# Mutating a nanobody against a phosphotyrosine phosphatase domain protein

The target was a phosphotyrosine protein phosphatase I domain-containing protein from Candidatus Uhrbacteria bacterium.

Target sequence: MGMKILTMCAFGKNRSRYLAEYLEKKGYDTDFAGVCQDHDEVQEKIDVADVIIAVHPDIKEQLQLWYDVKQKMIIGLNVEDRPEVVLPEGKTLDGEAWGDFQEKEVYPKLIKDIEERLK

Starting nanobody, numbered sequentially along the chain: QVQLVESGGGLVQPGGSLRLSCVDSRSIFSIAMSNWYRQAPGKERELVAALSPNGRTRYADSVKGRFTISRDNAKNTVYLQMRDLKPEDTAVYYCNLFVDSGSDYFPWGQGTQVTVSS

All structures and binding outcomes here were estimated by computation, and none was measured.

## Mutant 1: Arg58Met

The mutation was Arg58Met, and the resulting nanobody was predicted to bind more loosely than the starting design, which remained the current lead. In CDR2, Arg58 had lain against the target's Leu65 and Trp66, hydrogen-bonding to His39 and the Trp66 backbone. Methionine kept much of that length without the polar tip, perhaps a poor trade, though the mutant could not be placed reliably.

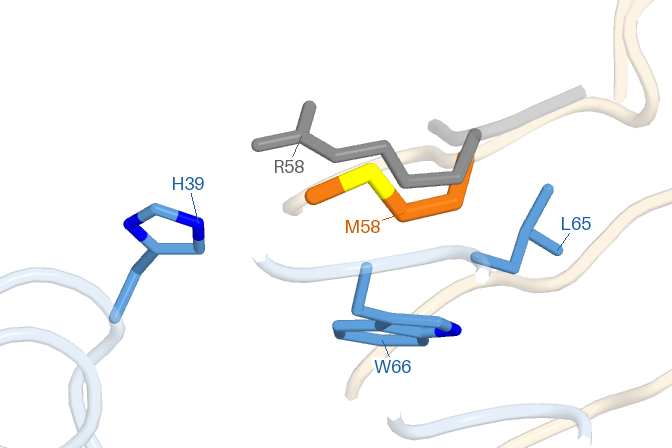
Arg58Met beside target His39, Leu65 and Trp66, with the old side chain gray, the new one orange and target residues blue. Each close-up shows one of several predicted models, with close polar atoms joined by dashes; the description keeps to bonds found in a majority of the models.

## Mutant 2: Tyr59Ile and Ser103Ala

Together, Tyr59Ile and Ser103Ala were computed to be about neutral for binding, and neither was kept. CDR2 position 59 only grazed the target's Leu65 with either side chain. In CDR3, position 103 swapped a glancing contact with target Leu93 for equally light ones with Pro83 and Glu84. The binder's Phe98 also reached target Asp58, without evident benefit.

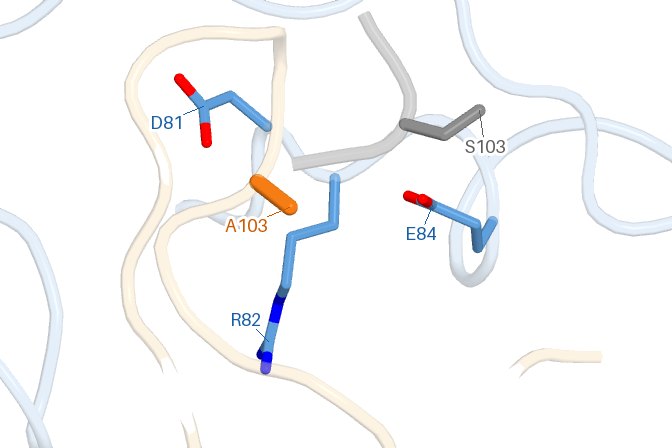
Ser103Ala near target Asp81, Arg82 and Glu84, with the old binder laid onto the new pose.

## Mutant 3: Gly102Arg

Relative to the current lead, Gly102Arg seemed to disfavor the modelled complex and was dropped. Gly102, in CDR3, had just brushed the target's Trp98. A long, charged side chain may have been awkward there, but no trustworthy pose emerged to show why.

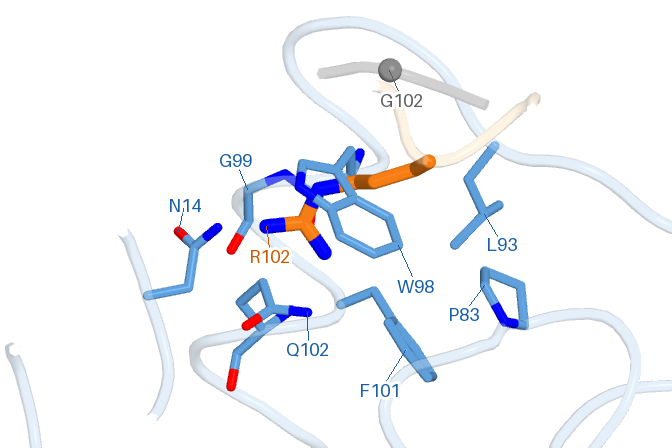
Gly102Arg laid onto the earlier pose, near target Asn14, Pro83, Leu93 and Trp98.

## Mutant 4: Phe98Leu and Ser103Thr

The mutant carrying Phe98Leu and Ser103Thr was predicted to associate less readily than the current lead. The binder's Phe98 had nestled among target Ala10, Phe11, Val35, Cys36, Ile59 and Gln62, while Ser103 was peripheral. Leucine plausibly filled that largely hydrophobic site less well, although the pose was uncertain and the mutations were not separated.

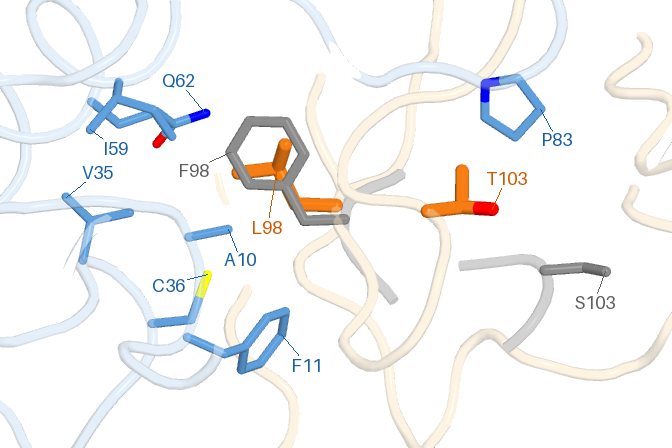
Phe98Leu and Ser103Thr with target Ala10, Phe11, Val35, Cys36, Ile59, Gln62 and Pro83.

## Mutant 5: Ala50Thr and Tyr105Met

Next came Ala50Thr with Tyr105Met, giving a binder predicted to be about as tight as the current lead, which stayed in place. In CDR2, Thr50 retained alanine's contact with the target's Trp66 and added Leu65. In CDR3, Met105 rested against target Arg82, whereas the tyrosine had met Pro83. Either both changes were tolerated or their effects cancelled.

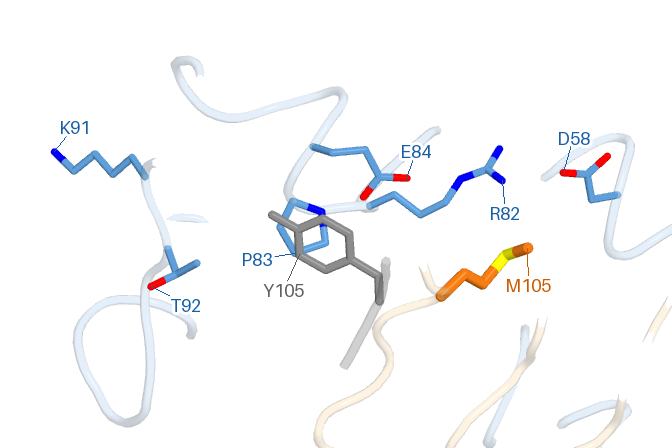
Tyr105Met near target Arg82, Pro83 and Glu84.

## Mutant 6: Arg56Gly

For this binder, Arg56Gly hindered predicted binding and was discarded. Arg56, in CDR2, had stretched along the target's His39 and Trp66. The mutant's placement was unreliable, but glycine would be expected to leave those rings uncovered and make the loop more flexible.

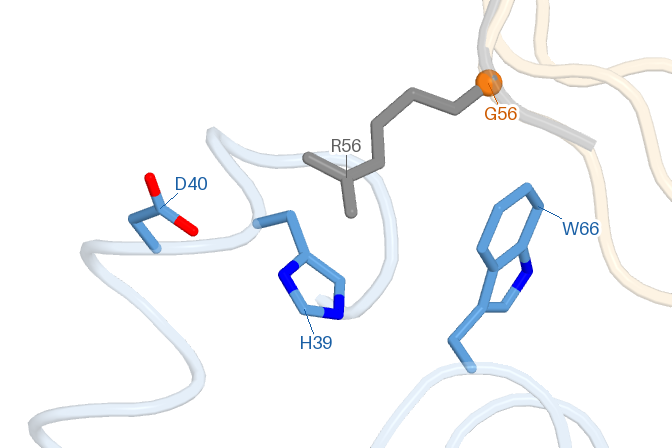
Arg56Gly laid onto the earlier pose, beside target His39, Asp40 and Trp66.

## Mutant 7: Arg56Gln, Asp100Tyr and Pro107Ala

Compared with the current lead, Arg56Gln, Asp100Tyr and Pro107Ala together appeared to work against the computed complex. They replaced the arginine lying against target His39 and Trp66, the CDR3 aspartate that touched Phe11 and formed a salt bridge with Lys13, and the proline beside Glu84. Losing either charge could have mattered, but with no dependable pose the cause remained open.

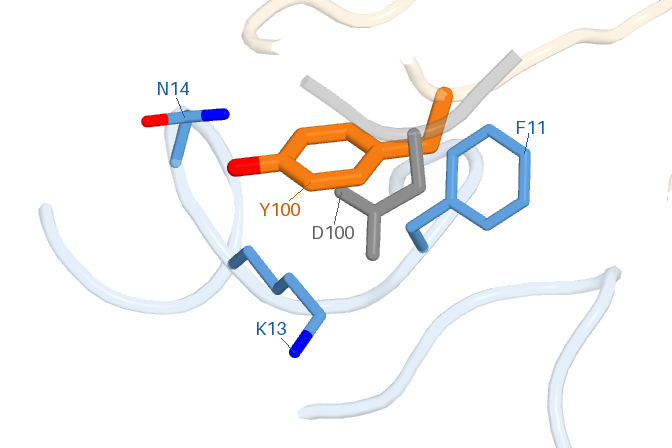
Asp100Tyr beside target Phe11, Lys13 and Asn14.

## Mutant 8: Arg58Ala

The Arg58Ala mutant was predicted to associate far more readily, and it became the current lead. Alanine gave up the hydrogen bonds to the target's His39 and the Trp66 backbone but still touched Leu65 and Trp66, so those bonds were evidently dispensable. Since methionine had fared worse, small size probably mattered, perhaps letting CDR2 settle more comfortably against this helix.

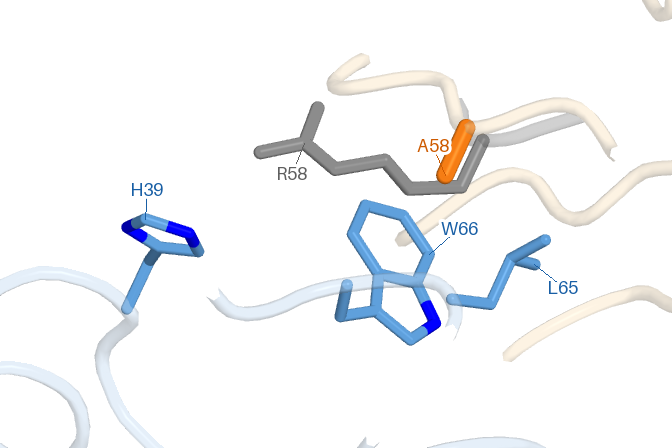
Arg58Ala beside target His39, Leu65 and Trp66.

## Mutant 9: Phe98Trp, Val99Ile and Asp100Glu

This mutant combined Phe98Trp, Val99Ile and Asp100Glu, and was predicted to bind more tightly, taking over as the current lead. In the preceding lead, Phe98 had contacted target Phe11, Cys36 and Gln62; tryptophan left Phe11 but kept the others and reached Ala10, Asp58 and Ile59. Ile99, like valine, only skimmed Phe11, and Glu100 preserved the Phe11 contact and Lys13 salt bridge. Better filling by the larger ring was a reasonable explanation, though no mutant isolated it.

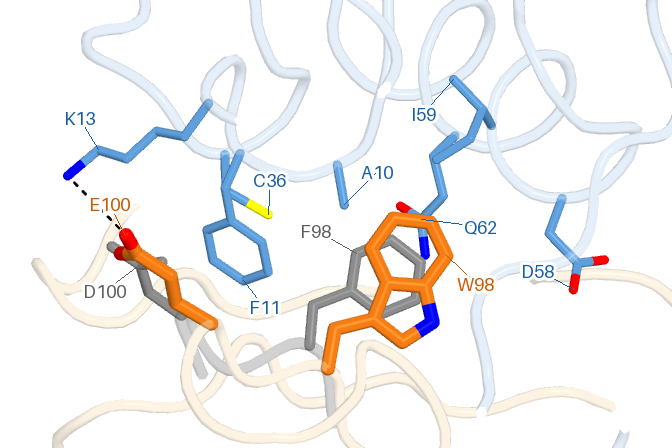
Phe98Trp and Asp100Glu among target Ala10, Phe11, Lys13, Cys36, Asp58, Ile59 and Gln62.

## Mutant 10: Gly102Tyr

Gly102Tyr made little difference to predicted binding and was not adopted. In the current lead, the Gly102 backbone hydrogen-bonded to the target's Trp98, whereas Tyr102 made no consistent target contact. That bond seemed expendable, and bulk alone was apparently no obstacle here.

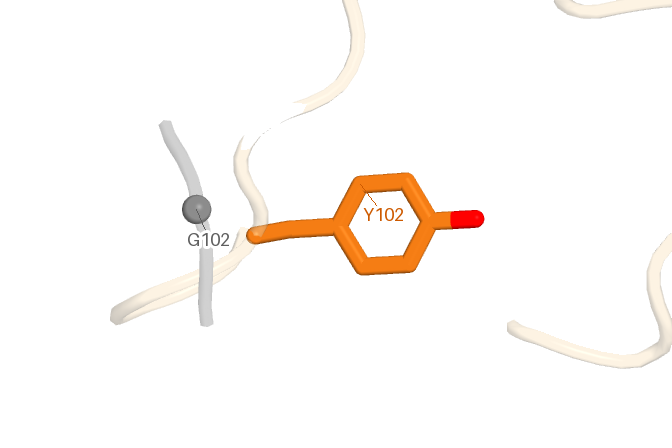
Gly102Tyr, with the old binder laid onto the new pose and no target residue close enough to draw.

## Mutant 11: Arg56Tyr and Pro107Gln

Against the current lead, Arg56Tyr with Pro107Gln seemed to disfavor association in the model. Tyr56 still covered the target's His39 and Trp66 but lacked the hydrogen bond that arginine now made to His39. Position 107 had no persistent contact before or after. Arginine's charged tip therefore looked useful, although removing the proline could also have altered CDR3.

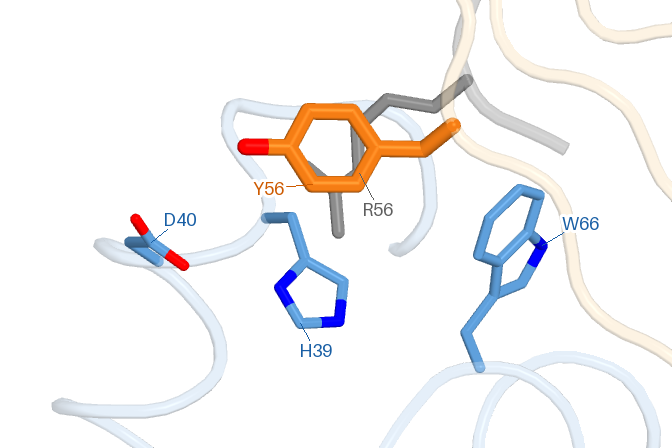
Arg56Tyr beside target His39, Asp40 and Trp66.

## Mutant 12: Asn35Tyr

The Asn35Tyr mutant was expected to associate far less readily than the current lead. Asn35, in CDR1, had hydrogen-bonded to the target's Gln62. No convincing pose was found, but a tyrosine replacing this compact amide would probably both break the bond and crowd the center of the interface.

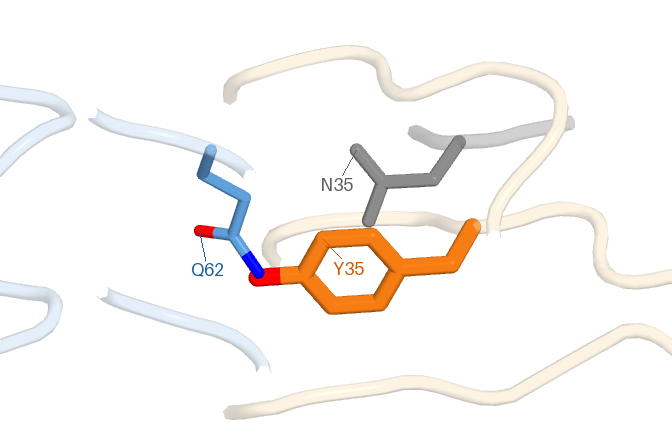
Asn35Tyr beside target Gln62.

## Mutant 13: Arg56Gly, Glu100Gly and Gly102Asp

Here the mutations were Arg56Gly, Glu100Gly and Gly102Asp, and the binder was computed to be far looser than the current lead. Gly56 lost target His39 and scarcely reached Trp66, while Gly100 gave up the Lys13 salt bridge. Asp102 exchanged the bond to target Trp98 for contact with Cys9 and hydrogen bonds to the Ala10 and Phe11 backbone, but sat near the like-charged Asp81. Those new bonds apparently could not offset the losses and possible repulsion.

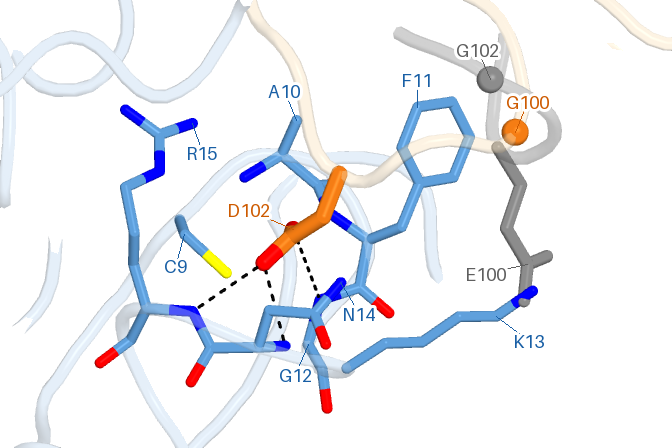
Gly102Asp and Glu100Gly along target Cys9 to Arg15, with the old binder laid onto the new pose.

## Mutant 14: Ile99Lys, Glu100Pro and Asp104Val

In combination, Ile99Lys, Glu100Pro and Asp104Val hindered modelled binding and were set aside. Position 99 stayed marginal to the target's Phe11. Pro100 still met that ring but could not pair with Lys13. Val104 escaped aspartate's proximity to target Asp81, yet left Phe11 and only brushed Pro83 and Glu84. The missing salt bridge was again a likely contributor.

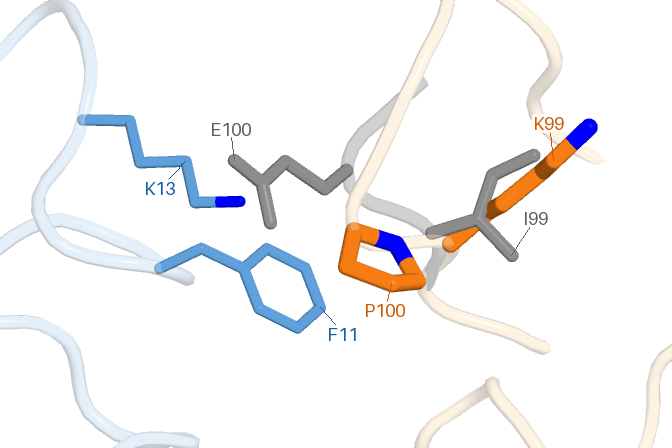
Glu100Pro and Ile99Lys beside target Phe11 and Lys13.

## Mutant 15: Thr57Ile and Asp104Lys

Relative to the current lead, Thr57Ile and Asp104Lys appeared to make the predicted complex less favorable. CDR2 position 57 remained at the fringe of the target's Trp66. Reversing the charge at 104 might have suited target Asp81, but the lysine formed no salt bridge, lost Phe11 and merely grazed Leu93. Aspartate's contact with Phe11 may have outweighed its unfavorable neighbor.

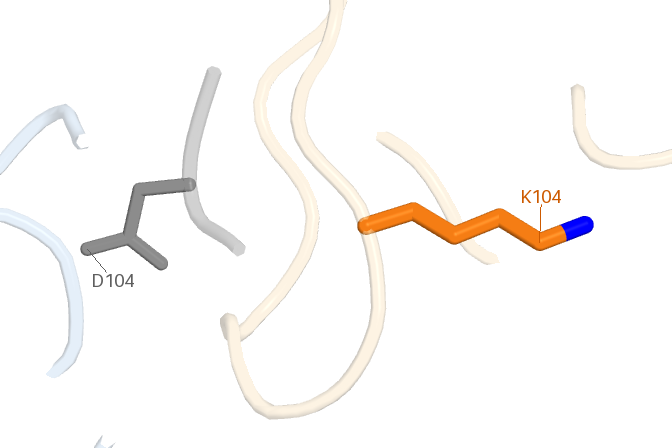
Asp104Lys, with the old binder laid onto the new pose and no target residue close enough to draw.

## Mutant 16: Arg56Ala and Ala58Met

With Arg56Ala and Ala58Met, the nanobody was predicted to associate much less readily than the current lead. Ala56 lost its hold on the target's His39 and Trp66, and Met58 kept Trp66 but lost Leu65. Both changes probably contributed, since shortening 56 and placing methionine at 58 had each been unfavorable alone.

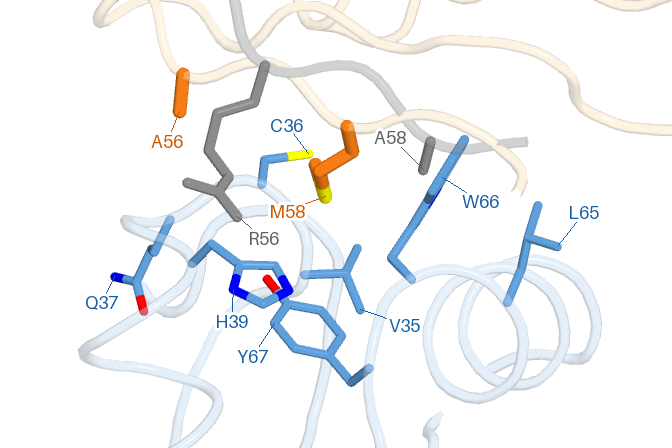
Ala58Met and Arg56Ala near target His39, Leu65, Trp66 and Tyr67.

## Mutant 17: Pro53Arg and Ser103Pro

The pair evaluated was Pro53Arg and Ser103Pro, yielding a binder predicted to be tighter, which became the current lead. CDR2 position 53 had no stable target contact either way. Ser103 had touched target Pro83; proline added Asp94 and the target's Trp98. Meanwhile, the binder's own Trp98 traded target Asp58 for Val35. The proline may have supplied nonpolar surface and stiffened CDR3, though an indirect effect of Arg53 could not be excluded.

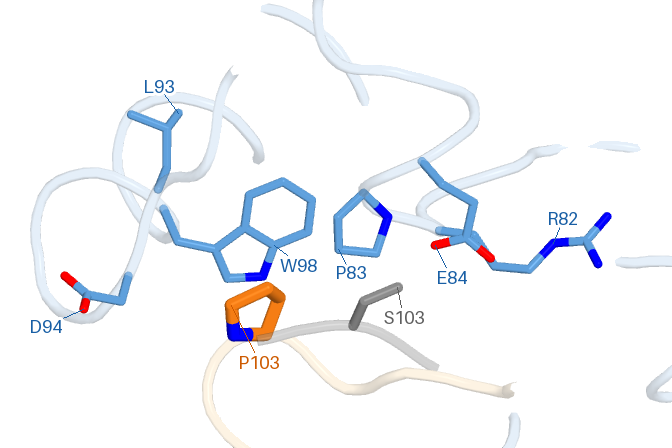
Ser103Pro among target Arg82, Pro83, Glu84, Leu93, Asp94 and Trp98.

## Mutant 18: Ala50Ser and Ile99Thr

For this binder, Ala50Ser with Ile99Thr weakened predicted binding, and both were dropped. Ser50 kept the contact with target Trp66 and gained a hydrogen bond to Gln62, while Thr99 brushed Phe11 as isoleucine had. The contacts did not explain the decline, although both positions had become more polar.

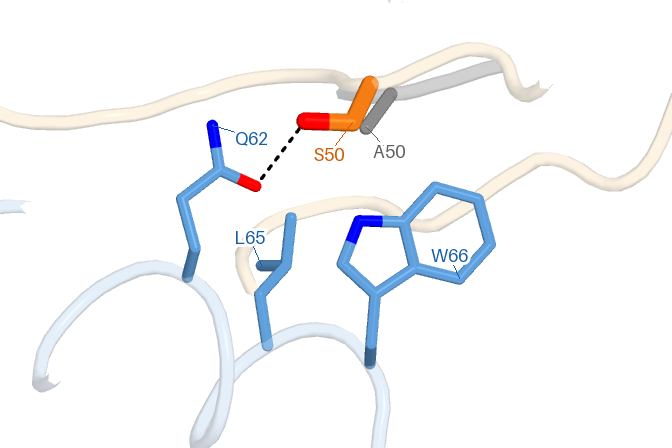
Ala50Ser beside target Gln62, Leu65 and Trp66.

## What the predictions favored

The best design was mutant 17, carrying Pro53Arg, Arg58Ala, Phe98Trp, Val99Ile, Asp100Glu and Ser103Pro. It was predicted to bind far better than the start, with a confidently modelled interface.

Final sequence: QVQLVESGGGLVQPGGSLRLSCVDSRSIFSIAMSNWYRQAPGKERELVAALSRNGRTAYADSVKGRFTISRDNAKNTVYLQMRDLKPEDTAVYYCNLWIESGPDYFPWGQGTQVTVSS

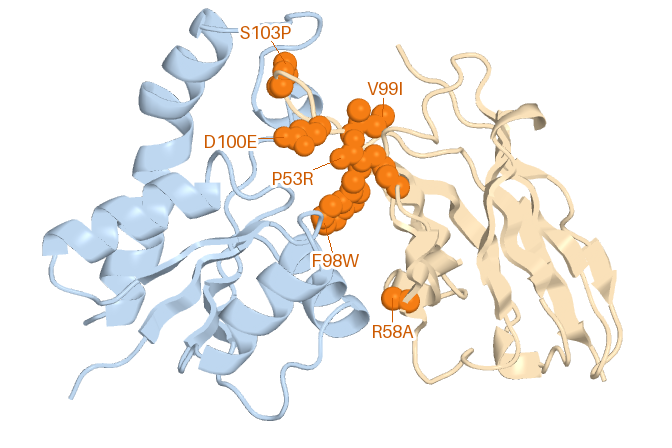
The final complex, with the target pale blue, the binder pale orange and side chains differing from the start as orange spheres.

Along the target helix bearing Glu61, Gln62, Leu65 and Trp66, the predictions favored a close fit. The binder's Met33, Ala50, Ser52 and Ala58 surrounded Trp66, framework Leu47 lay against the helix and bonded to Glu61 through its backbone, and Asn35 and Tyr37 hydrogen-bonded to Gln62. A small residue at 58 gave the clearest gain. At 56 the preference was for arginine, which in the final model covered target His39 and Trp66 and formed a salt bridge with Asp40.

In CDR3, the favored designs had a large aromatic at 98, against target Ala10, Val35, Cys36, Ile59 and Gln62. They also had acidic residues at 100 and 104, both finally touching target Phe11 and pairing with Lys13. The binder's Pro103 met the target's Pro83, Asp94 and Trp98, while Phe106 lay against Ala10, Phe11 and Arg82. These CDR3 preferences were less certain because they came from combined mutations.

The predictions argued against long side chains at binder position 58, tyrosine at 35, arginine at 102, replacing Arg56, or removing the acids near the target's Lys13. Extra hydrogen bonds alone were no assurance of better predicted binding.